The target is a bacterial endonuclease, or possibly a single domain of one, and the binder is a 125-residue nanobody. The site combines a strand edge rich in aromatic side chains with neighbouring loops and a positively charged helical surface.

Target sequence: MYLYIVQSQKDFSFYIGTTERLMERLKEHNKGLSTFTRTKRPWILVYCEWYRSKTDCLKRERQLKKHKMGWRKIKERIKNSIMRG

Starting nanobody: EVQLVESGGGLVEAGGSLRLSCVASGLIDDIEVMAWFRQVPGQEREFVSHIIIIGDNTYYADSVKGRFTISRDNAKNAMYLQMNELKPDDTAVYYCAAADYPFINLDRADKYDFWGQGTQVTVSS

This is the structural model for those sequences.
Amino acid sequence: MYLYIVQSQKDFSFYIGTTERLMERLKEHNKGLSTFTRTKRPWILVYCEWYRSKTDCLKRERQLKKHKMGWRKIKERIKNSIMRG
Amino acid sequence: EVQLVESGGGLVEAGGSLRLSCVASGLIDDIEVMAWFRQVPGQEREFVSHIIIIGDNTYYADSVKGRFTISRDNAKNAMYLQMNELKPDDTAVYYCAAADYPFINLDRADKYDFWGQGTQVTVSS
């Protein structure tokens, strides 16, 4: 199971999600099939983690959404992947 | 905590320009997005523009795009809104806002934890 972070190319905000099929899920976001991301298309993948355990992946997602330091640590590692205006 | 102080509001004729400033102080190291909102009495705060600190990436409401420019001076811990071609409909109290988490729905006021006191902009015909 993948935990992933995408960045909007419209307003440059970020979205965290989880999925079993990363590339299919990215296509769904960019086709407007998610209400959370529809209005800020297109989206690019900037980060992912793969977990064998679904439970471990969901714990990681909750941690990143709850503790902002987790995002800050990822951001520092992926500065070259984040779009610059 | 974070303190935000706006300045630069005033009275201007239609077609004129103003430059708003917002100076941030306090525990500002965690700020990841700053924004301008505006409010007319009896209405909810309306999104104007935001800037995401990493990359200085900007976004504008459709009603101001092409006329307003958001910018930032990291050395001064300041954000600016250059407002050109002002219209009577731009009359409002303008608020500076900041947040420490740059995730979706940044055009919504409830995503911002820190707010300034507001500065009045009045555009006469």

Residues are numbered sequentially along each chain, without an antibody numbering scheme. All structures and binding outcomes here are computed predictions, and none has been measured.

In the starting complex, the nanobody's third binding loop, CDR3, pairs with the backbone of target Phe14 and lies against Tyr15, Ile16 and Trp71. CDR1 presents acidic side chains to target Arg72 and Lys75, while CDR2 covers target Phe12 and the C-terminal tail. Each mutant is made from the best design so far, called the baseline, and compared with it.

## Mutant 1: F103R

F103R is expected to reduce affinity sharply. In the baseline, Phe103 of CDR3 nestles among target Phe14, Tyr15, Ile16 and Trp71. Arginine gives up these contacts and brings its positive charge close to target Lys68, and the nanobody shifts on the site. Lost hydrophobic packing and charge repulsion probably both contribute.

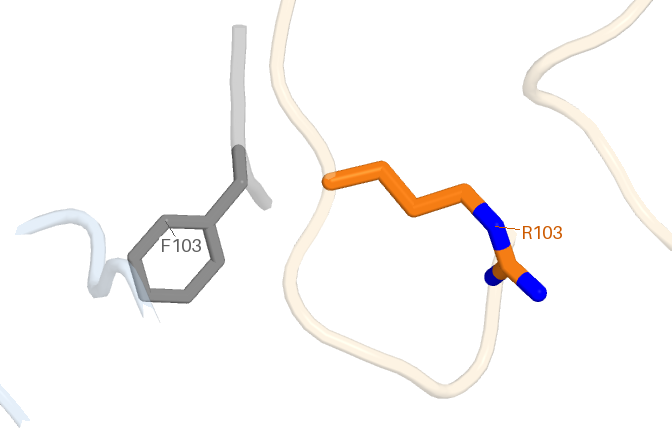
F103R, with the old binder laid onto the new pose: the old side chain is gray and the new one orange, while target residues, blue in close-ups, are too distant to appear here. In every panel, a dashed line is a polar contact in that particular model; only those that persist from model to model count as bonds in the text.

## Mutant 2: D100N

Predicted affinity is essentially unchanged by D100N, and the edit is not kept. Binder Asp100 forms a salt bridge with target Lys68, which the neutral asparagine only grazes. Binder Asp30 picks up a salt bridge to the same lysine, which may make up for the loss.

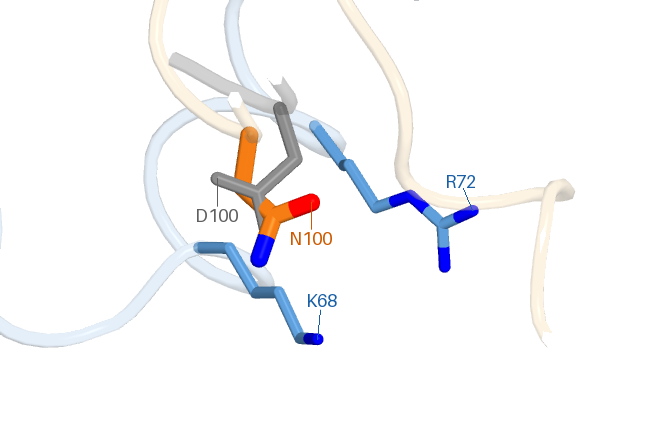
D100N beside target Lys68 and Arg72.

## Mutant 3: I54L

I54L is expected to leave affinity about where it is, so isoleucine stays. Either side chain at this CDR2 position rests against target Lys75 and Ile82. The two are equal in size and similarly hydrophobic, and this surface seems to accept the difference in branching.

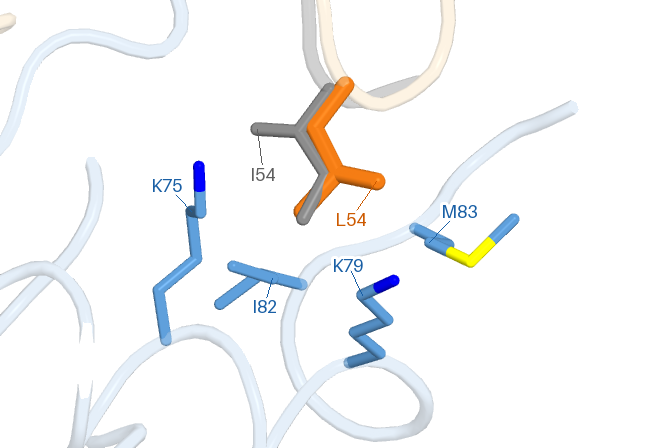
I54L with target Lys75, Lys79, Ile82 and Met83.

## Mutant 4: H50R

A large loss of affinity is expected from H50R. Binder His50 lies against target Asp11, so a positive charge might seem a natural partner, yet the mutant has no reliably predicted pose. Arginine may be too long to fit comfortably at the base of CDR2, although there are no new contacts from which to judge.

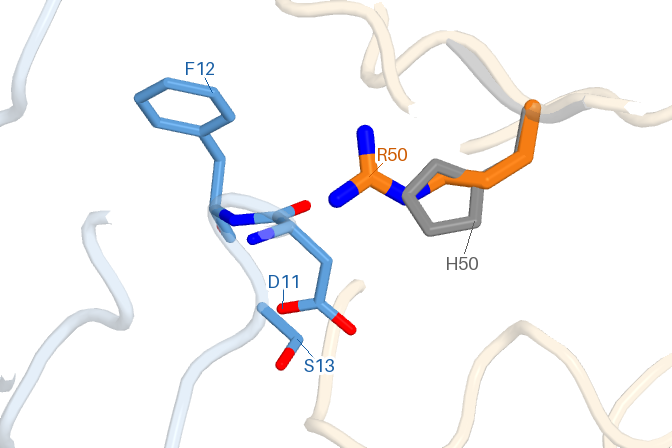
H50R laid onto the earlier pose, near target Asp11, Phe12 and Ser13.

## Mutant 5: N57T

N57T is expected to reduce affinity greatly. Asn57 of CDR2 leans on target Phe12 and hydrogen-bonds to the backbone of Met83 and Gly85 in the target's tail. With threonine, the nanobody cannot be placed with confidence. The shorter, branched side chain probably cannot reproduce the bonds made by the amide.

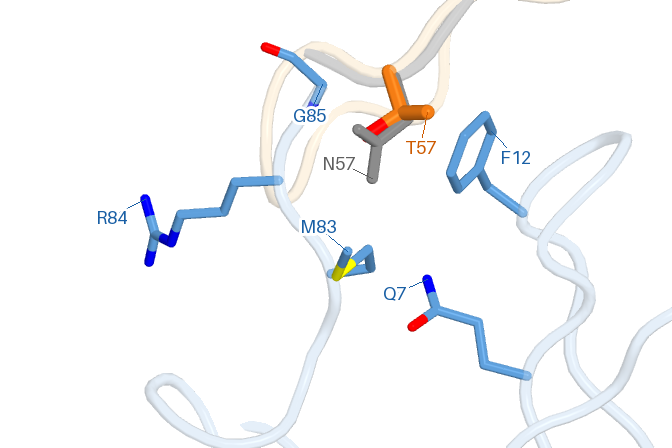
N57T laid onto the earlier pose, with target Gln7, Phe12, Met83, Arg84 and Gly85.

## Mutant 6: Y101K

Y101K is expected to enhance affinity, and this mutant becomes the baseline. Binder Tyr101 contacts target Lys68 and hydrogen-bonds to the backbone of Leu64, whereas the new lysine lies along target Lys65 and Lys66. Meanwhile, the salt bridge to target Lys68 passes from binder Asp100 to Asp30, and binder Glu32 gains packing against target Trp71. Charge complementarity cannot explain a lysine doing well among lysines, so the benefit may come from this wider rearrangement.

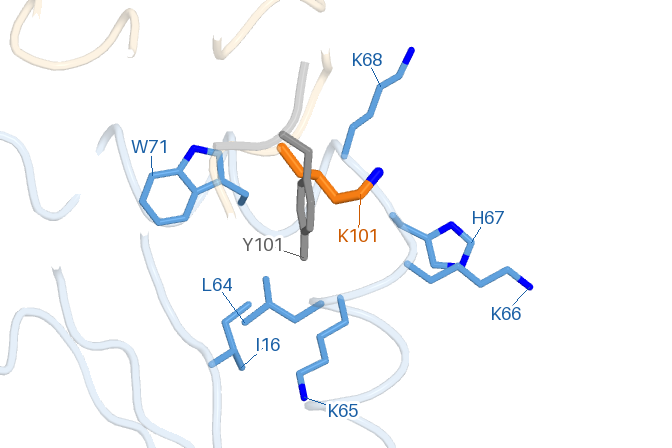
Y101K with target Ile16, Trp71 and the stretch from Leu64 to Lys68.

## Mutant 7: H50S + P102A

Together, H50S + P102A are expected to reduce affinity severely. In the baseline, binder His50 touches target Asp11, and binder Pro102 sits against target Phe14 and Trp71 while making a backbone hydrogen bond to Phe14. No dependable pose emerges for the mutant. Both replacements are smaller, and alanine may also loosen CDR3, but their effects cannot be separated.

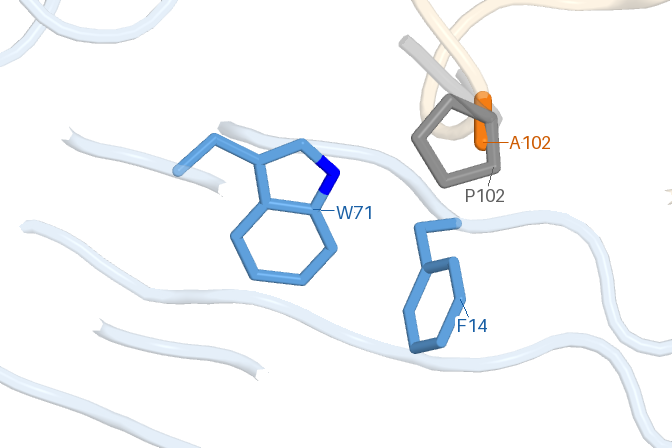
P102A beside target Phe14 and Trp71.

## Mutant 8: E32D + H50R

For E32D + H50R, the expectation is much lower affinity. Binder Asp32 keeps glutamate's hydrogen bond to target Trp71 and salt bridge to Lys75, but loses its packing against the tryptophan. Binder Arg50 forms a salt bridge and a hydrogen bond with target Asp11, while binder Asn57 loses its contacts with target Arg84 and Gly85. Since H50R is harmful alone in an earlier baseline, it is the likelier cause, perhaps by displacing CDR2.

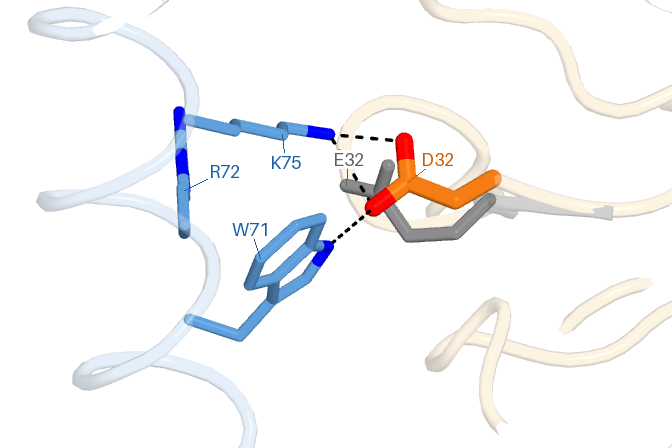
E32D with target Trp71, Arg72 and Lys75.

## Mutant 9: D30V + I104F

D30V + I104F is expected to reduce affinity. Valine at binder position 30 still touches target Lys68 but cannot make aspartate's salt bridges to Lys68 and Arg72. In CDR3, Phe104 retains isoleucine's backbone bond to target Phe14 and its packing against Tyr15 and Phe36, but loses Trp43. The missing charge, a poorer fit of the ring, or both could be responsible.

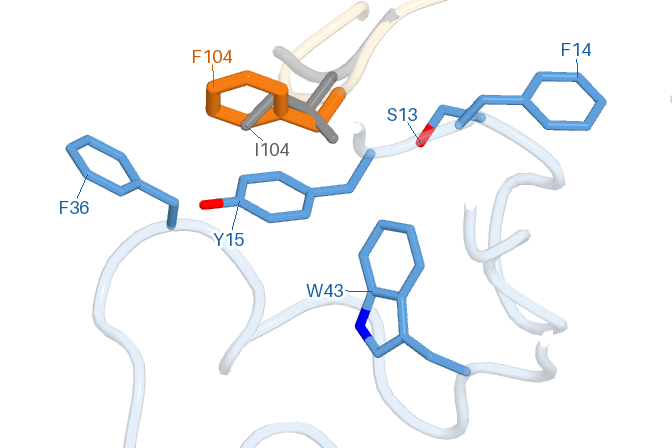
I104F among target Ser13, Phe14, Tyr15, Phe36 and Trp43.

## Mutant 10: A99G + N105G

The pair A99G + N105G is expected to enhance affinity, and both edits join Y101K in the baseline. Neither CDR3 position has a lasting contact with the target, before or after. The difference appears at binder Ile104, which gains target Thr37 and Lys40 and leaves Tyr15. Glycine permits backbone angles that other residues disfavor, so the loop may settle more comfortably, though neither edit can be credited alone.

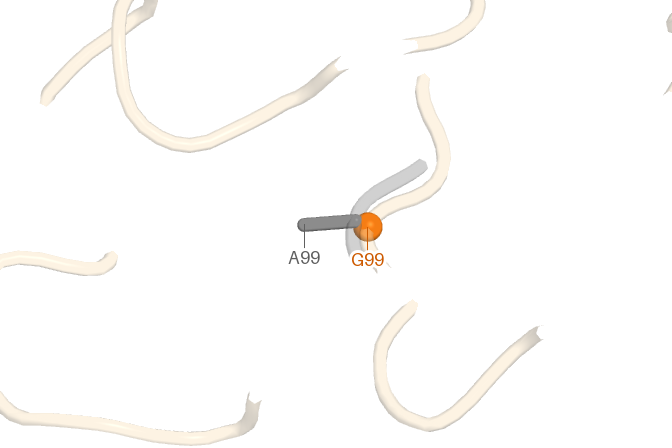
A99G, with no target residue near enough to be drawn.

## Mutant 11: D110E

No appreciable change in affinity is expected from D110E, which is not carried forward. Neither aspartate nor glutamate at this CDR3 position engages the target steadily. Lengthening the side chain while keeping its charge presumably matters little away from the interface.

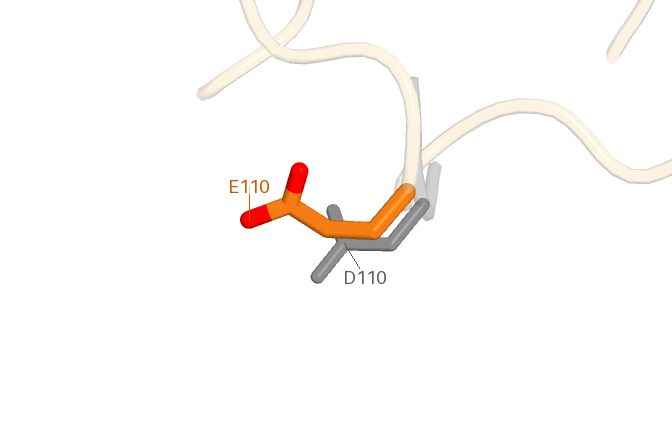
D110E, with no target residue close enough to show.

## Mutant 12: D100T + L106P

D100T + L106P is expected to reduce affinity markedly. In the baseline, binder Asp100 lies against target Lys68 and binder Leu106 against target Ser13, but the mutant's placement is too uncertain to assign contacts. Proline restricts the backbone and might distort CDR3, while threonine removes a negative charge beside a basic surface. Either could contribute.

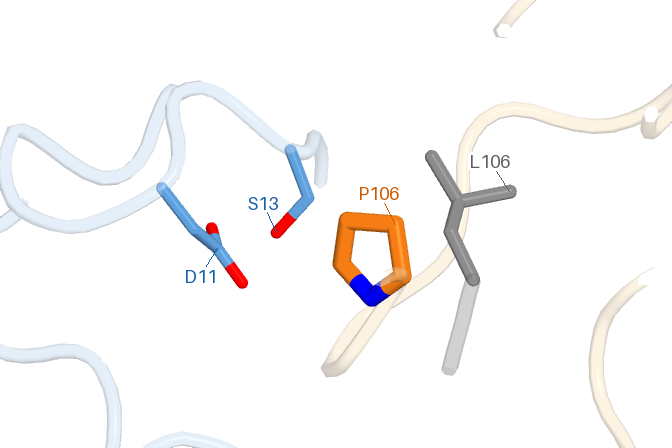
L106P near target Asp11 and Ser13.

## Mutant 13: I54V + L106P

Affinity is expected to fall steeply with I54V + L106P. The shorter valine at binder position 54 keeps target Phe14, Lys75 and Ile82 but no longer reaches Lys79. Binder Pro106 still meets target Ser13, although nearby Ile104 loses target Lys40. These modest changes hardly explain so large an effect. L106P is shared with the previous mutant, which casts suspicion on proline without isolating it.

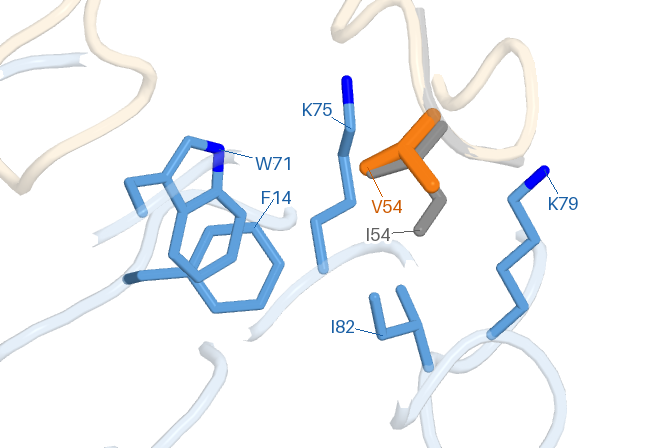
I54V with target Phe14, Trp71, Lys75, Lys79 and Ile82.

## Mutant 14: D29E

With D29E, expected affinity holds steady, and the baseline is retained. Asp29 of CDR1 only brushes target Arg72, and glutamate does the same despite its longer reach. This position appears to lie at the rim of the interface, where either acid serves.

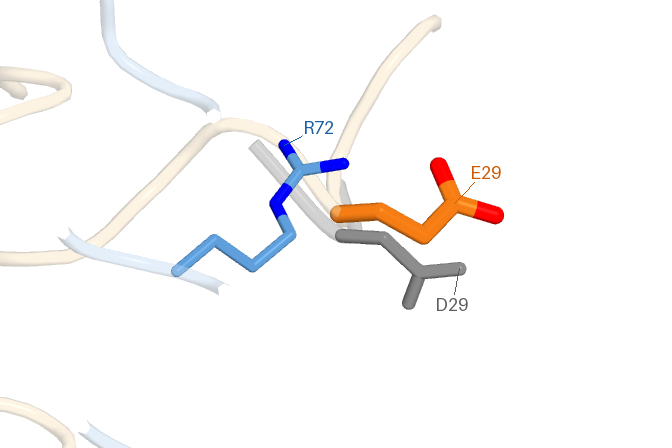
D29E beside target Arg72.

## Mutant 15: E32I + G55E

E32I + G55E is expected to reduce affinity substantially. Binder Glu32 hydrogen-bonds to target Trp71, forms a salt bridge with Lys75 and lies against both. Isoleucine can make neither polar interaction and merely skims target Arg72 and Lys75. In CDR2, Glu55 makes fuller contact with target Arg84 than glycine does. The losses at position 32 are the more plausible cause, though the edits are not tested separately.

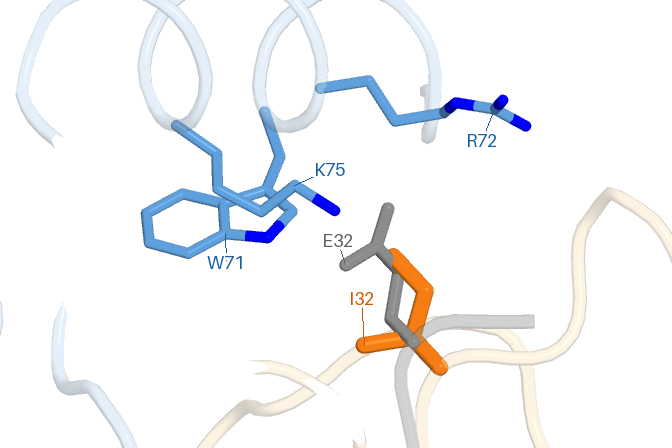
E32I with target Trp71, Arg72 and Lys75.

## Mutant 16: I54K + N57I

A large reduction in affinity is predicted for I54K + N57I. Binder Ile54 normally fits against target Phe14, Lys75, Lys79 and Ile82, where a lysine would add positive charge to an already basic patch. Isoleucine at binder position 57 lacks the amide that bonds to the backbone of target Met83 and Gly85. Both explanations remain inferences, because the mutant yields no trustworthy pose.

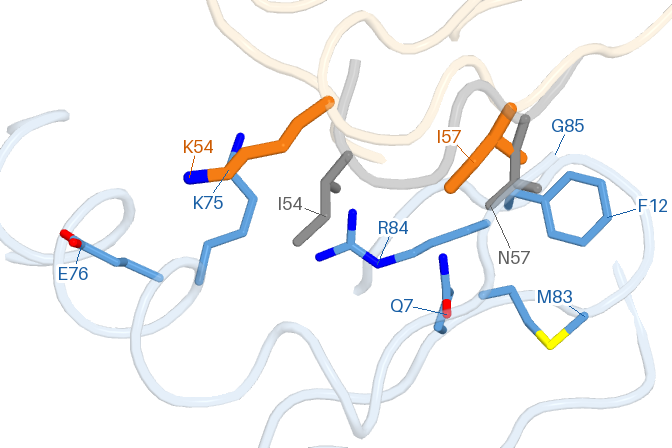
I54K + N57I with target residues including Phe12, Lys75, Met83, Arg84 and Gly85.

## Mutant 17: D29N + L106T

Combining D29N + L106T is expected to reduce affinity. Binder Asn29 has the same glancing contact with target Arg72 as aspartate. Binder Thr106 exchanges leucine's packing against target Ser13 for marginal contact with Asp11 and Ser13. The clearer structural loss is therefore at position 106, but removing a negative charge near the arginine may also count.

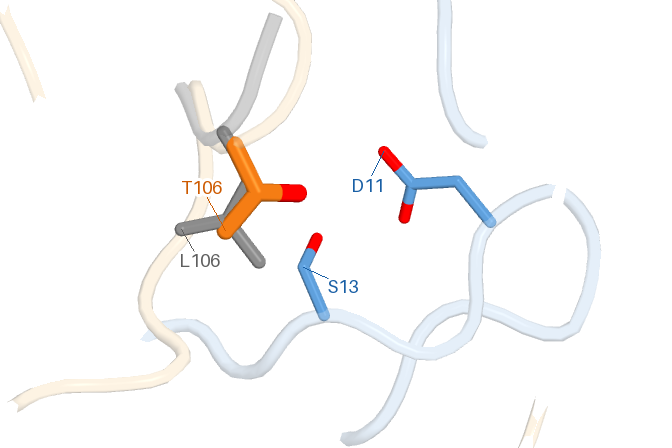
L106T near target Asp11 and Ser13.

## Mutant 18: I54L + Y59R

Lower affinity is expected for I54L + Y59R. Binder Leu54 loses target Phe14 but adds Trp71 and Ile78. Binder Arg59 keeps tyrosine's contacts with target Lys10 and Asp11 and hydrogen-bonds to the Lys10 backbone, yet it also brings its positive charge close to that lysine. Because I54L alone is neutral in the starting design, repulsion at position 59 is the likelier explanation.

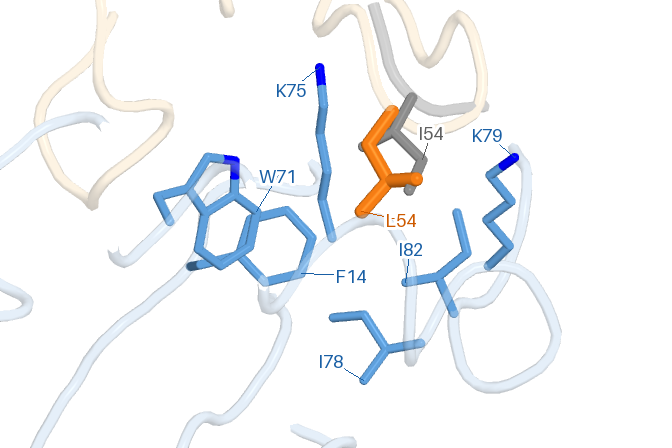
I54L among target Phe14, Trp71, Lys75, Ile78, Lys79 and Ile82.

## The final design and the target's preferences

The best design is mutant 10, which carries A99G + Y101K + N105G. Its interface is predicted with confidence, and its expected affinity is far higher than that of the starting nanobody.

Final nanobody: EVQLVESGGGLVEAGGSLRLSCVASGLIDDIEVMAWFRQVPGQEREFVSHIIIIGDNTYYADSVKGRFTISRDNAKNAMYLQMNELKPDDTAVYYCAAGDKPFIGLDRADKYDFWGQGTQVTVSS

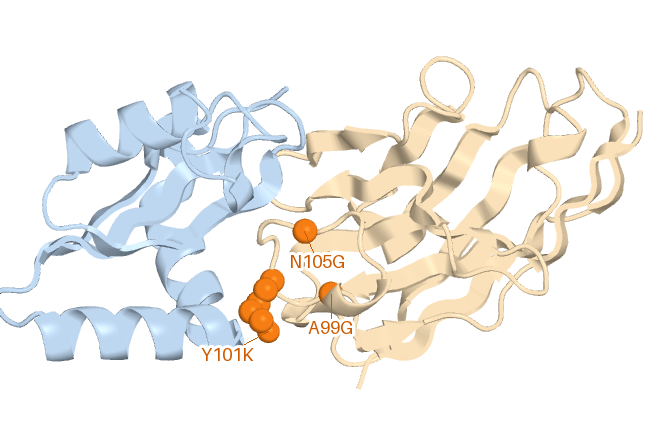
The final complex, with the target pale blue, the binder pale orange and the side chains that differ from the start as orange spheres.

The predictions favor a CDR3 that pairs with the backbone of target Phe14 through Pro102 and Ile104 and covers the surrounding surface with hydrophobic side chains. Binder Phe103 suits target Ile16 and Trp71, Ile104 suits target Phe36 and Trp43, and Leu106 covers target Ser13. The predicted gains come from beside these residues, through lysine at binder position 101 and the glycine pair at 99 and 105.

Around this core, the favored binder offers acids to the target's basic side chains: Asp30 to Lys68 and Arg72, Glu32 to Lys75, and the untested Asp107 to Lys40. In CDR2, it keeps histidine at 50, isoleucine or perhaps leucine at 54, tyrosine at 59, and asparagine at 57 to hold the target's tail. Conservative edits at binder positions 29, 100 and 110 make little predicted difference.

The predictions argue against arginine at binder positions 50 and 103 and threonine at 57. Less certainly, because the evidence comes from paired edits, they disfavor positive charge at 54 or 59, proline or threonine at 106, and hydrophobic replacements for the acids at 30 and 32. Overall, they favor preserving the hydrophobic core and its polar anchors while adjusting the loop that carries it.